# Nanobody variants against ribosomal protein bL21

Target, large ribosomal subunit protein bL21: MYAIIKTGGKQIKVEEGQTVYIEKLAAEAGETVTFEDVLFVGGDNVKVGNPTVEGATVTAKVEKQGRAKKITVFRYKPKKNVHKKQGHRQPYTKVTIEKINA

Starting nanobody and first reference, numbered sequentially: QVQLVESGGGLVQAGGSLRLSCAASGFTSSILIMHWYRQAPGKEREWVAAIATRNGGTHYADSVKGRFTISRDNAKNTVYLQMNSLKPEDTAVYYCNVFVDEGEGLVTNYWGQGTQVTVSA

Predicted complex (target, then binder):
Amino acid sequence: MYAIIKTGGKQIKVEEGQTVYIEKLAAEAGETVTFEDVLFVGGDNVKVGNPTVEGATVTAKVEKQGRAKKITVFRYKPKKNVHKKQGHRQPYTKVTIEKINA
Amino acid sequence: QVQLVESGGGLVQAGGSLRLSCAASGFTSSILIMHWYRQAPGKEREWVAAIATRNGGTHYADSVKGRFTISRDNAKNTVYLQMNSLKPEDTAVYYCNVFVDEGEGLVTNYWGQGTQVTVSA
Repeated sequence: MYAIIKTGGKQIKVEEGQTVYIEKLAAEAGETVTFEDVLFVGGDNVKVGNPTVEGATVTAKVEKQGRAKKITVFRYKPKKNVHKKQGHRQPYTKVTIEKINA
Repeated sequence: QVQLVESGGGLVQAGGSLRLSCAASGFTSSILIMHWYRQAPGKEREWVAAIATRNGGTHYADSVKGRFTISRDNAKNTVYLQMNSLKPEDTAVYYCNVFVDEGEGLVTNYWGQGTQVTVSA
């Protein structure tokens, strides 16, 4: 059984027990979070969202907050806030999927 | 980078049959699920049927169970919807939709342009 959830503007395929890296959530390590935007549940009992599967949720435990490994190309100091090209470390939340409640 | 082309729509009398096709091209090996949706005039789009590409598992909305059959030709990356015992209430634009695994858990959905099905009394 798997689910497709929408979080942080992205659609992510998840399975129970899986560890995934998603867009940063405002949550602390050890906290349980609930995803309510479930678009699809696959496996033996398929449920299709219109646009979400009503009453379906995915719960996950926050493992840590982090940033992607830094890829730094030292070229110049930024002077403008409207254009960011380099040196960015994308924040993420590492979670372990606990339960797909469909 | 997946394109979907539906075909097979048309005008049919109640009790008749039609077979819809949806041909997928592009990165078709990453397709997880192929679906049919429909939208009748003045109504919201509703899901009709789905087929998983890996195990061929099928699922249907209650309103079409026993009348519609979804199937897939893996060699052609084509999904079909065999529609039997058609009713005027089945009149809608039928859309193909797929969920594609882009890698690293990312999923994108793609829609076709739709094919009209009209069931006359």

All structures and binding effects here are computed, not measured.

## 1. Positions 105 and 108

How would the binder fare with glycine 105 to proline and threonine 108 to asparagine, both in CDR3?

Result: It is predicted to fare worse than the reference. Gly105 makes a backbone hydrogen bond with target Lys13, and Thr108 grazes target Gln11. The variant cannot be placed reliably. Proline lacks a backbone NH and may disturb that pairing, though neither swap is tested alone.

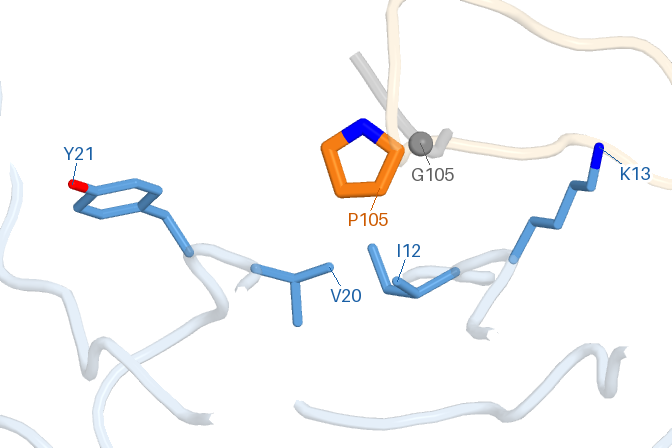
Glycine 105 to proline near target Ile12, Lys13 and Val20, with old side chains gray, new ones orange and target residues blue. Dashes in these pictures mark polar contacts in a single prediction; only those that persist from model to model count as bonds in the text.

## 2. Positions 105 and 109

What is expected of glycine 105 to arginine with asparagine 109 to histidine?

Result: Predicted binding is much impaired, with no dependable pose. Asn109, also in CDR3, only brushes target Gln11 in the reference. Arginine might be repelled by target Lys13, but either swap could be responsible.

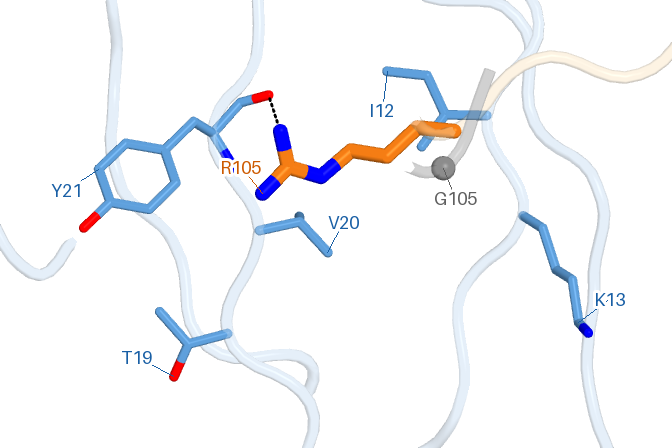
Glycine 105 to arginine near target Ile12, Lys13 and Val20.

## 3. Position 100

Is valine 100 to threonine, in CDR3, predicted to gain or lose affinity?

Result: It is expected to lose affinity. Val100 has no steady target contact and the variant's pose is uncertain, so contacts do not explain the loss.

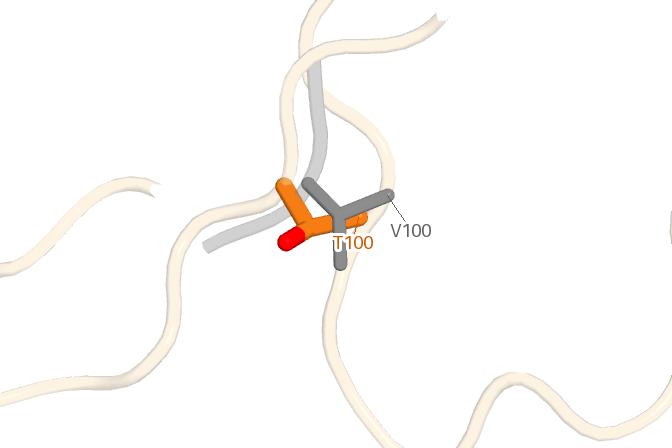
Valine 100 to threonine, with no target residue close enough to draw.

## 4. Positions 33 and 105

Is isoleucine 33 to leucine with glycine 105 to phenylalanine worth synthesizing for tighter binding?

Result: Probably not; predicted binding looks unchanged. In CDR1, Leu33 rests against target Phe40 as isoleucine does. Phe105 keeps the backbone bond and reaches target Gln18 and Val20. Binder Asn55, His59 and Asn109 also gain contacts, yet no net benefit follows, and the reference stays.

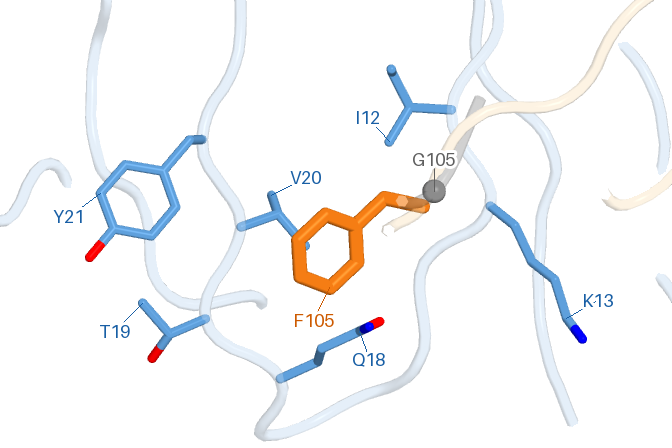
Glycine 105 to phenylalanine near target Lys13, Gln18 and Val20.

## 5. Positions 106 and 108

How would leucine 106 to phenylalanine with threonine 108 to leucine compare?

Result: It is predicted to do worse than the reference. In CDR3, Leu106 skims target Lys10, Gln11 and Ile12, while Thr108 skims Gln11. The larger side chains yield no trustworthy pose, leaving the cause unclear.

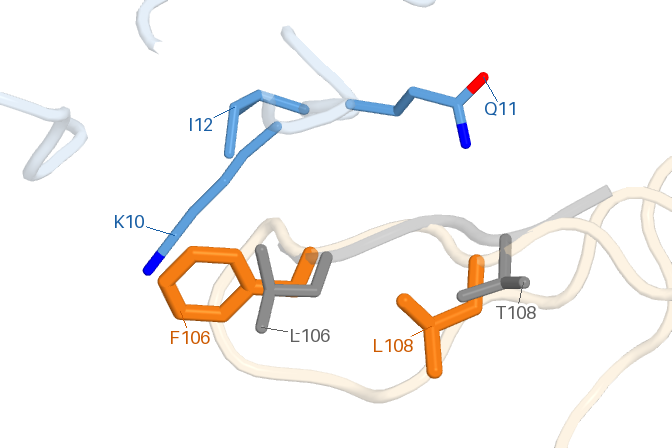
Leucine 106 to phenylalanine and threonine 108 to leucine near target Lys10, Gln11 and Ile12.

## 6. Positions 107 and 109

What outcome is expected for valine 107 to asparagine with asparagine 109 to serine?

Result: Computed binding is much impaired, and the pose is unresolved. In CDR3, Val107 nestles among target Ile4, Gln11 and Lys13 and pairs its backbone with Gln11. Asn109 is peripheral, so losing valine's nonpolar packing is the likelier cause.

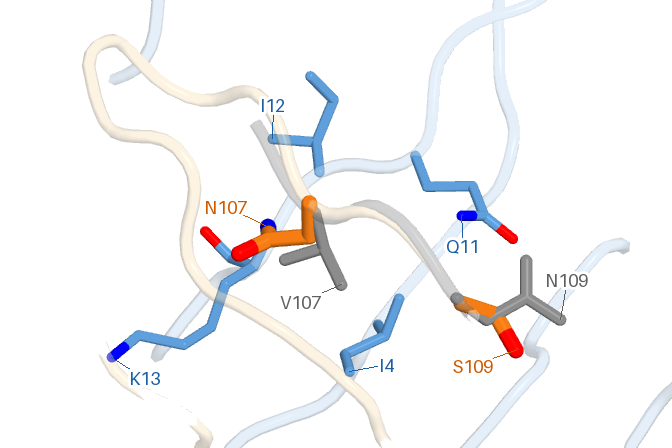
Valine 107 to asparagine and asparagine 109 to serine, overlaid on the reference pose near target Ile4, Gln11 and Lys13.

## 7. Positions 99 and 107

Is phenylalanine 99 to methionine with valine 107 to glutamate expected to gain or lose affinity?

Result: It is predicted to lose a great deal, with no reliable placement. Phe99, in CDR3, lies against target Ile4 and Phe40, and Val107 also covers Ile4. Losing the ring and bringing a charge to this nonpolar patch could both be costly.

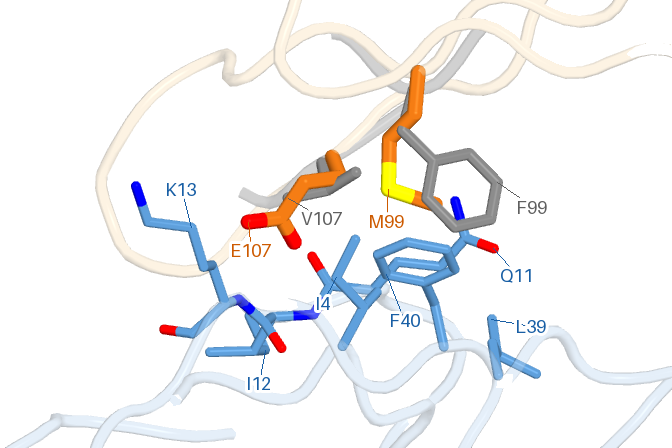
Phenylalanine 99 to methionine and valine 107 to glutamate, overlaid on the reference pose near target Ile4, Gln11 and Phe40.

## 8. Positions 32 and 101

Is leucine 32 to methionine with aspartate 101 to isoleucine worth making?

Result: No, it is predicted to bind worse. Leu32, in CDR1, grazes target Tyr2, Ile4 and Lys13. Asp101, in CDR3, forms a salt bridge with Lys13 that isoleucine cannot make. With two swaps and an uncertain pose, the loss cannot be pinned on that bridge.

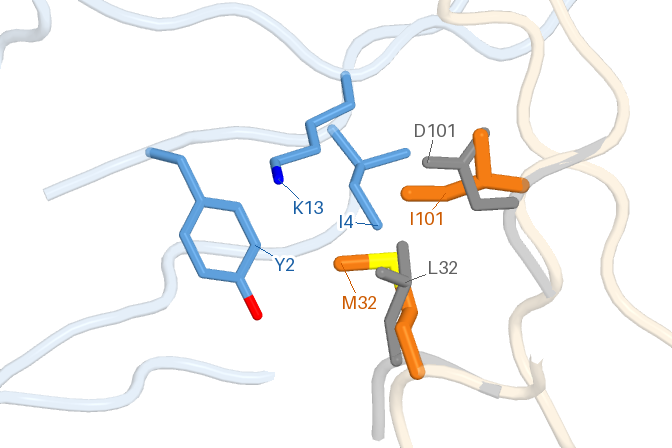
Leucine 32 to methionine and aspartate 101 to isoleucine near target Tyr2, Ile4 and Lys13.

## 9. Position 105

How would the binder fare with glycine 105 to tyrosine?

Result: It is predicted to fare better, and this becomes the reference. Tyr105 retains glycine's backbone bond with target Lys13, lays its ring against Ile12 and Val20, and hydrogen-bonds to the backbone of Tyr21. Covering nonpolar strand residues while satisfying a polar group plausibly explains the gain.

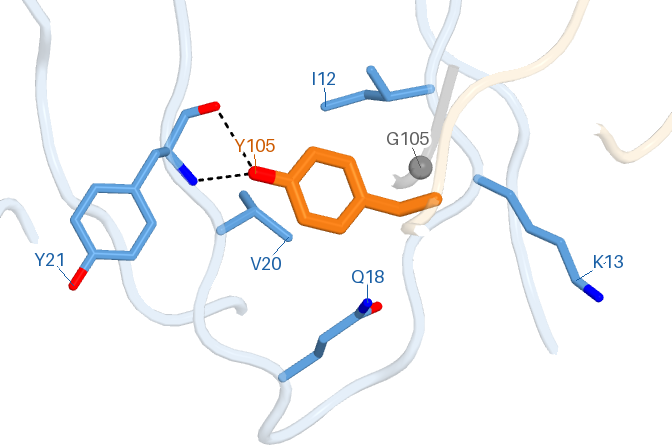
Glycine 105 to tyrosine near target Ile12, Lys13, Val20 and Tyr21.

## 10. Position 35

What is expected of histidine 35 to isoleucine, in CDR1?

Result: Predicted binding is greatly improved, making this the new reference. His35 now only brushes target Val48, whereas Ile35 presses against it, probably a better match for that nonpolar loop residue. Framework Tyr37 gains a hydrogen bond to the backbone of target Gly49. The gain comes despite Phe99 leaving target Phe40 and Asp101 losing its salt bridge.

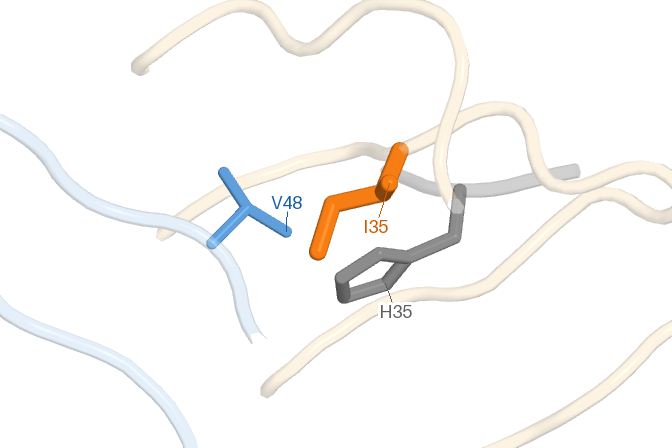
Histidine 35 to isoleucine beside target Val48.

## 11. Positions 33 and 105

Is isoleucine 33 to arginine with tyrosine 105 to glutamine predicted to gain or lose affinity?

Result: It is expected to lose a great deal. Arg33 still meets target Phe40, now joined by binder Ile35. Gln105 keeps the backbone pairing and touches target Ile12 and Val20, but loses the bond to Tyr21. Both swaps put polar groups against nonpolar surface, which may explain the drop.

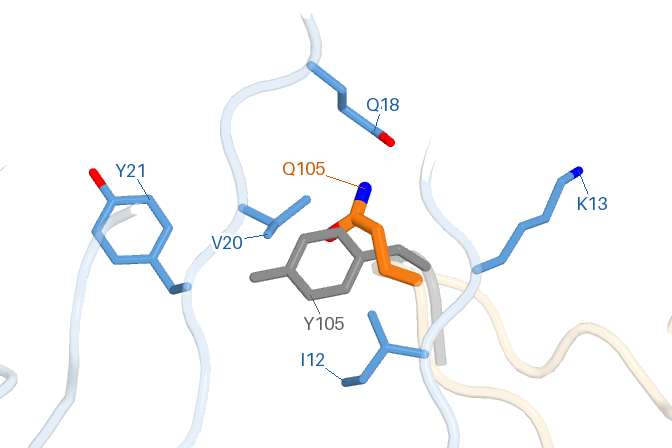
Tyrosine 105 to glutamine near target Ile12, Val20 and Tyr21.

## 12. Position 99

Is phenylalanine 99 to alanine worth synthesizing?

Result: No, it is expected to bind worse. Phe99 now sits against target Ile4 and Leu39, which alanine seems too short to reach. Binder Tyr37 also loses its bond to target Gly49. Gains by binder Leu32, Asp101 and Asn109, including the restored salt bridge, do not compensate.

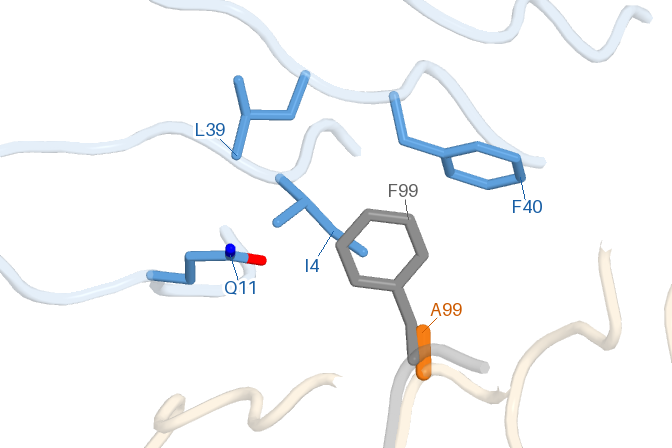
Phenylalanine 99 to alanine near target Ile4, Leu39 and Phe40.

## 13. Position 105

How would tyrosine 105 to lysine compare?

Result: It is predicted to do worse than the reference. Lys105 keeps only the backbone bond with target Lys13, giving up the contacts with Ile12, Val20 and Tyr21. This single swap suggests that tyrosine's side chain matters beyond the backbone pairing.

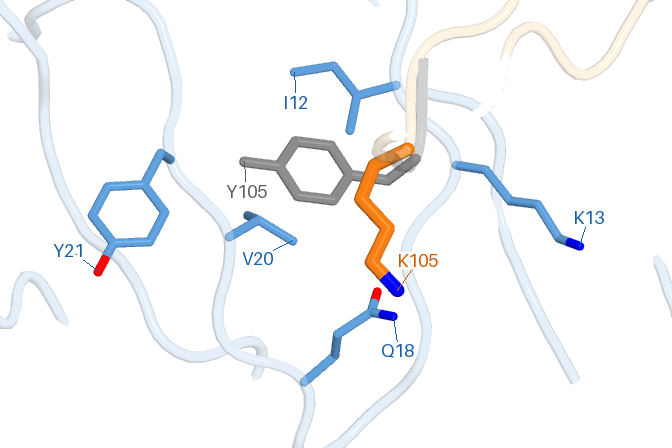
Tyrosine 105 to lysine near target Ile12, Lys13, Val20 and Tyr21.

## 14. Positions 32 and 101

What is expected of leucine 32 to aspartate with aspartate 101 to asparagine?

Result: Modelled binding is comparable, and the reference stays. Both original residues only graze target Lys13. Asp32 forms a salt bridge with it, while Asn101 has no steady contact. Binder Leu106 gains target Lys10, but Val107 stops packing against Lys13. An exposed salt bridge may scarcely repay the cost of displacing water.

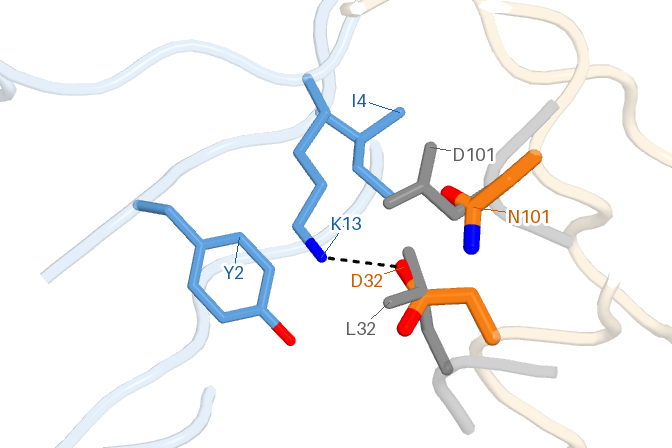
Leucine 32 to aspartate and aspartate 101 to asparagine near target Ile4 and Lys13.

## 15. Positions 59 and 99

Is histidine 59 to arginine with phenylalanine 99 to proline expected to gain or lose affinity?

Result: It is predicted to lose a great deal. In CDR2, Arg59 keeps histidine's contact with target Val46 and adds a bond to its backbone, while Asp101 regains its salt bridge. Pro99, however, loses target Leu39 and hardly reaches Ile4. Given the alanine result, position 99 is the likelier cause.

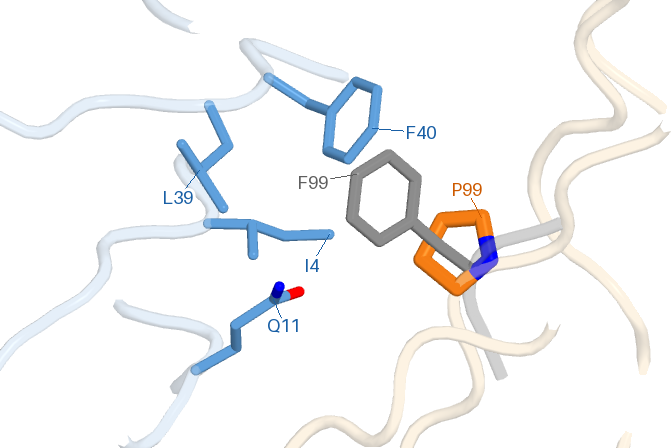
Phenylalanine 99 to proline near target Ile4, Leu39 and Phe40.

## 16. Positions 33 and 101

Is isoleucine 33 to valine with aspartate 101 to leucine worth making?

Result: Yes, it is predicted to bind better, and both swaps enter the reference. Val33 preserves the contact with target Phe40. Leu101 lies against target Lys13, which aspartate only grazed. Binder Leu32 also settles against Lys13, and Leu106 against target Lys10. Lysine's hydrocarbon stem may welcome nonpolar neighbors, though neither swap can be credited alone.

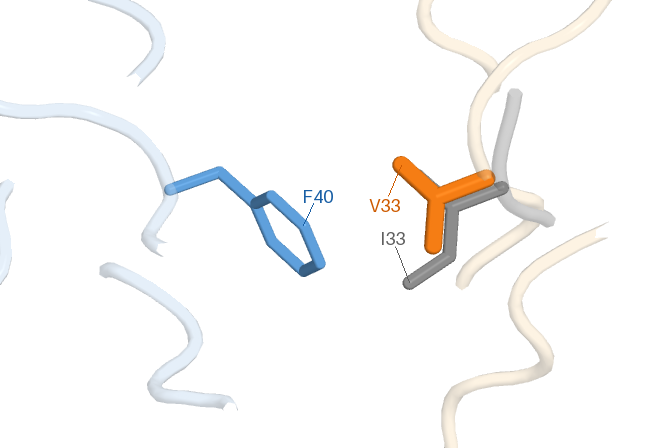
Isoleucine 33 to valine beside target Phe40.

## 17. Position 32

How would the binder fare with leucine 32 to tyrosine?

Result: It is expected to fare worse than the reference. Tyr32 keeps leucine's contact with target Lys13 and adds Tyr2, so the contacts do not account for the decline.

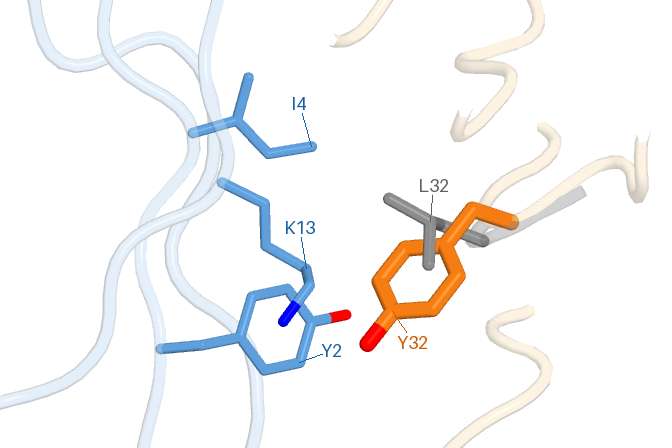
Leucine 32 to tyrosine near target Tyr2, Ile4 and Lys13.

## 18. Position 105

What is expected of tyrosine 105 to tryptophan?

Result: Predicted binding is comparable, and tyrosine stays. Trp105 retains the contacts with target Ile12, Val20 and Lys13. It trades the hydrogen bond to Tyr21 for packing against that residue, apparently an even exchange.

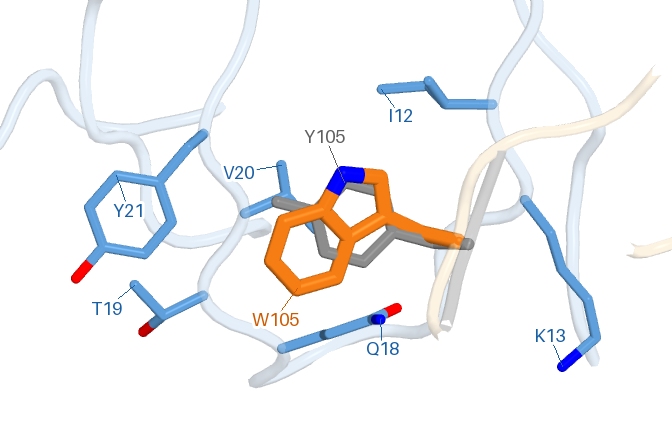
Tyrosine 105 to tryptophan near target Ile12, Val20 and Tyr21.

## What the target favors

The best design overall is variant 16: QVQLVESGGGLVQAGGSLRLSCAASGFTSSILVMIWYRQAPGKEREWVAAIATRNGGTHYADSVKGRFTISRDNAKNTVYLQMNSLKPEDTAVYYCNVFVLEGEYLVTNYWGQGTQVTVSA

It carries Val33, Ile35, Leu101 and Tyr105, has a confidently modelled interface, and is predicted to bind far better than the starting nanobody.

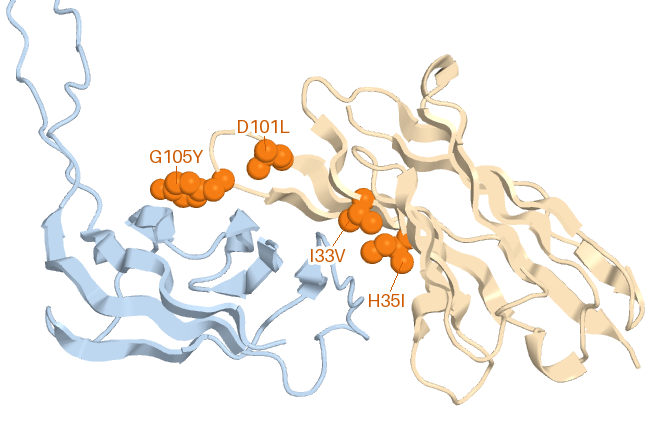
The final complex, with the target pale blue, the binder pale orange and side chains changed from the start as orange spheres.

The predictions favor CDR3 backbone pairing with the target's strand, from binder position 105 to Lys13 and from 107 to Gln11, surrounded by nonpolar packing. They favor tyrosine or tryptophan at 105 over target Ile12 and Val20, phenylalanine at 99 against Ile4 and Leu39, and keeping valine at 107. Leucines at 32, 101 and 106 cover the target's lysines, and no salt bridge appears necessary.

At the target's loop, the predictions favor isoleucine at 35 against Val48, supported by binder Tyr37, Trp47 and His59. A branched aliphatic residue at 33 suits nearby target Phe40.

They disfavor alanine at 99, lysine at 105, threonine at 100 and tyrosine at 32. Polar residues at 107, arginine at 33 and proline at 99 or 105 also look risky, although these appear only in paired swaps.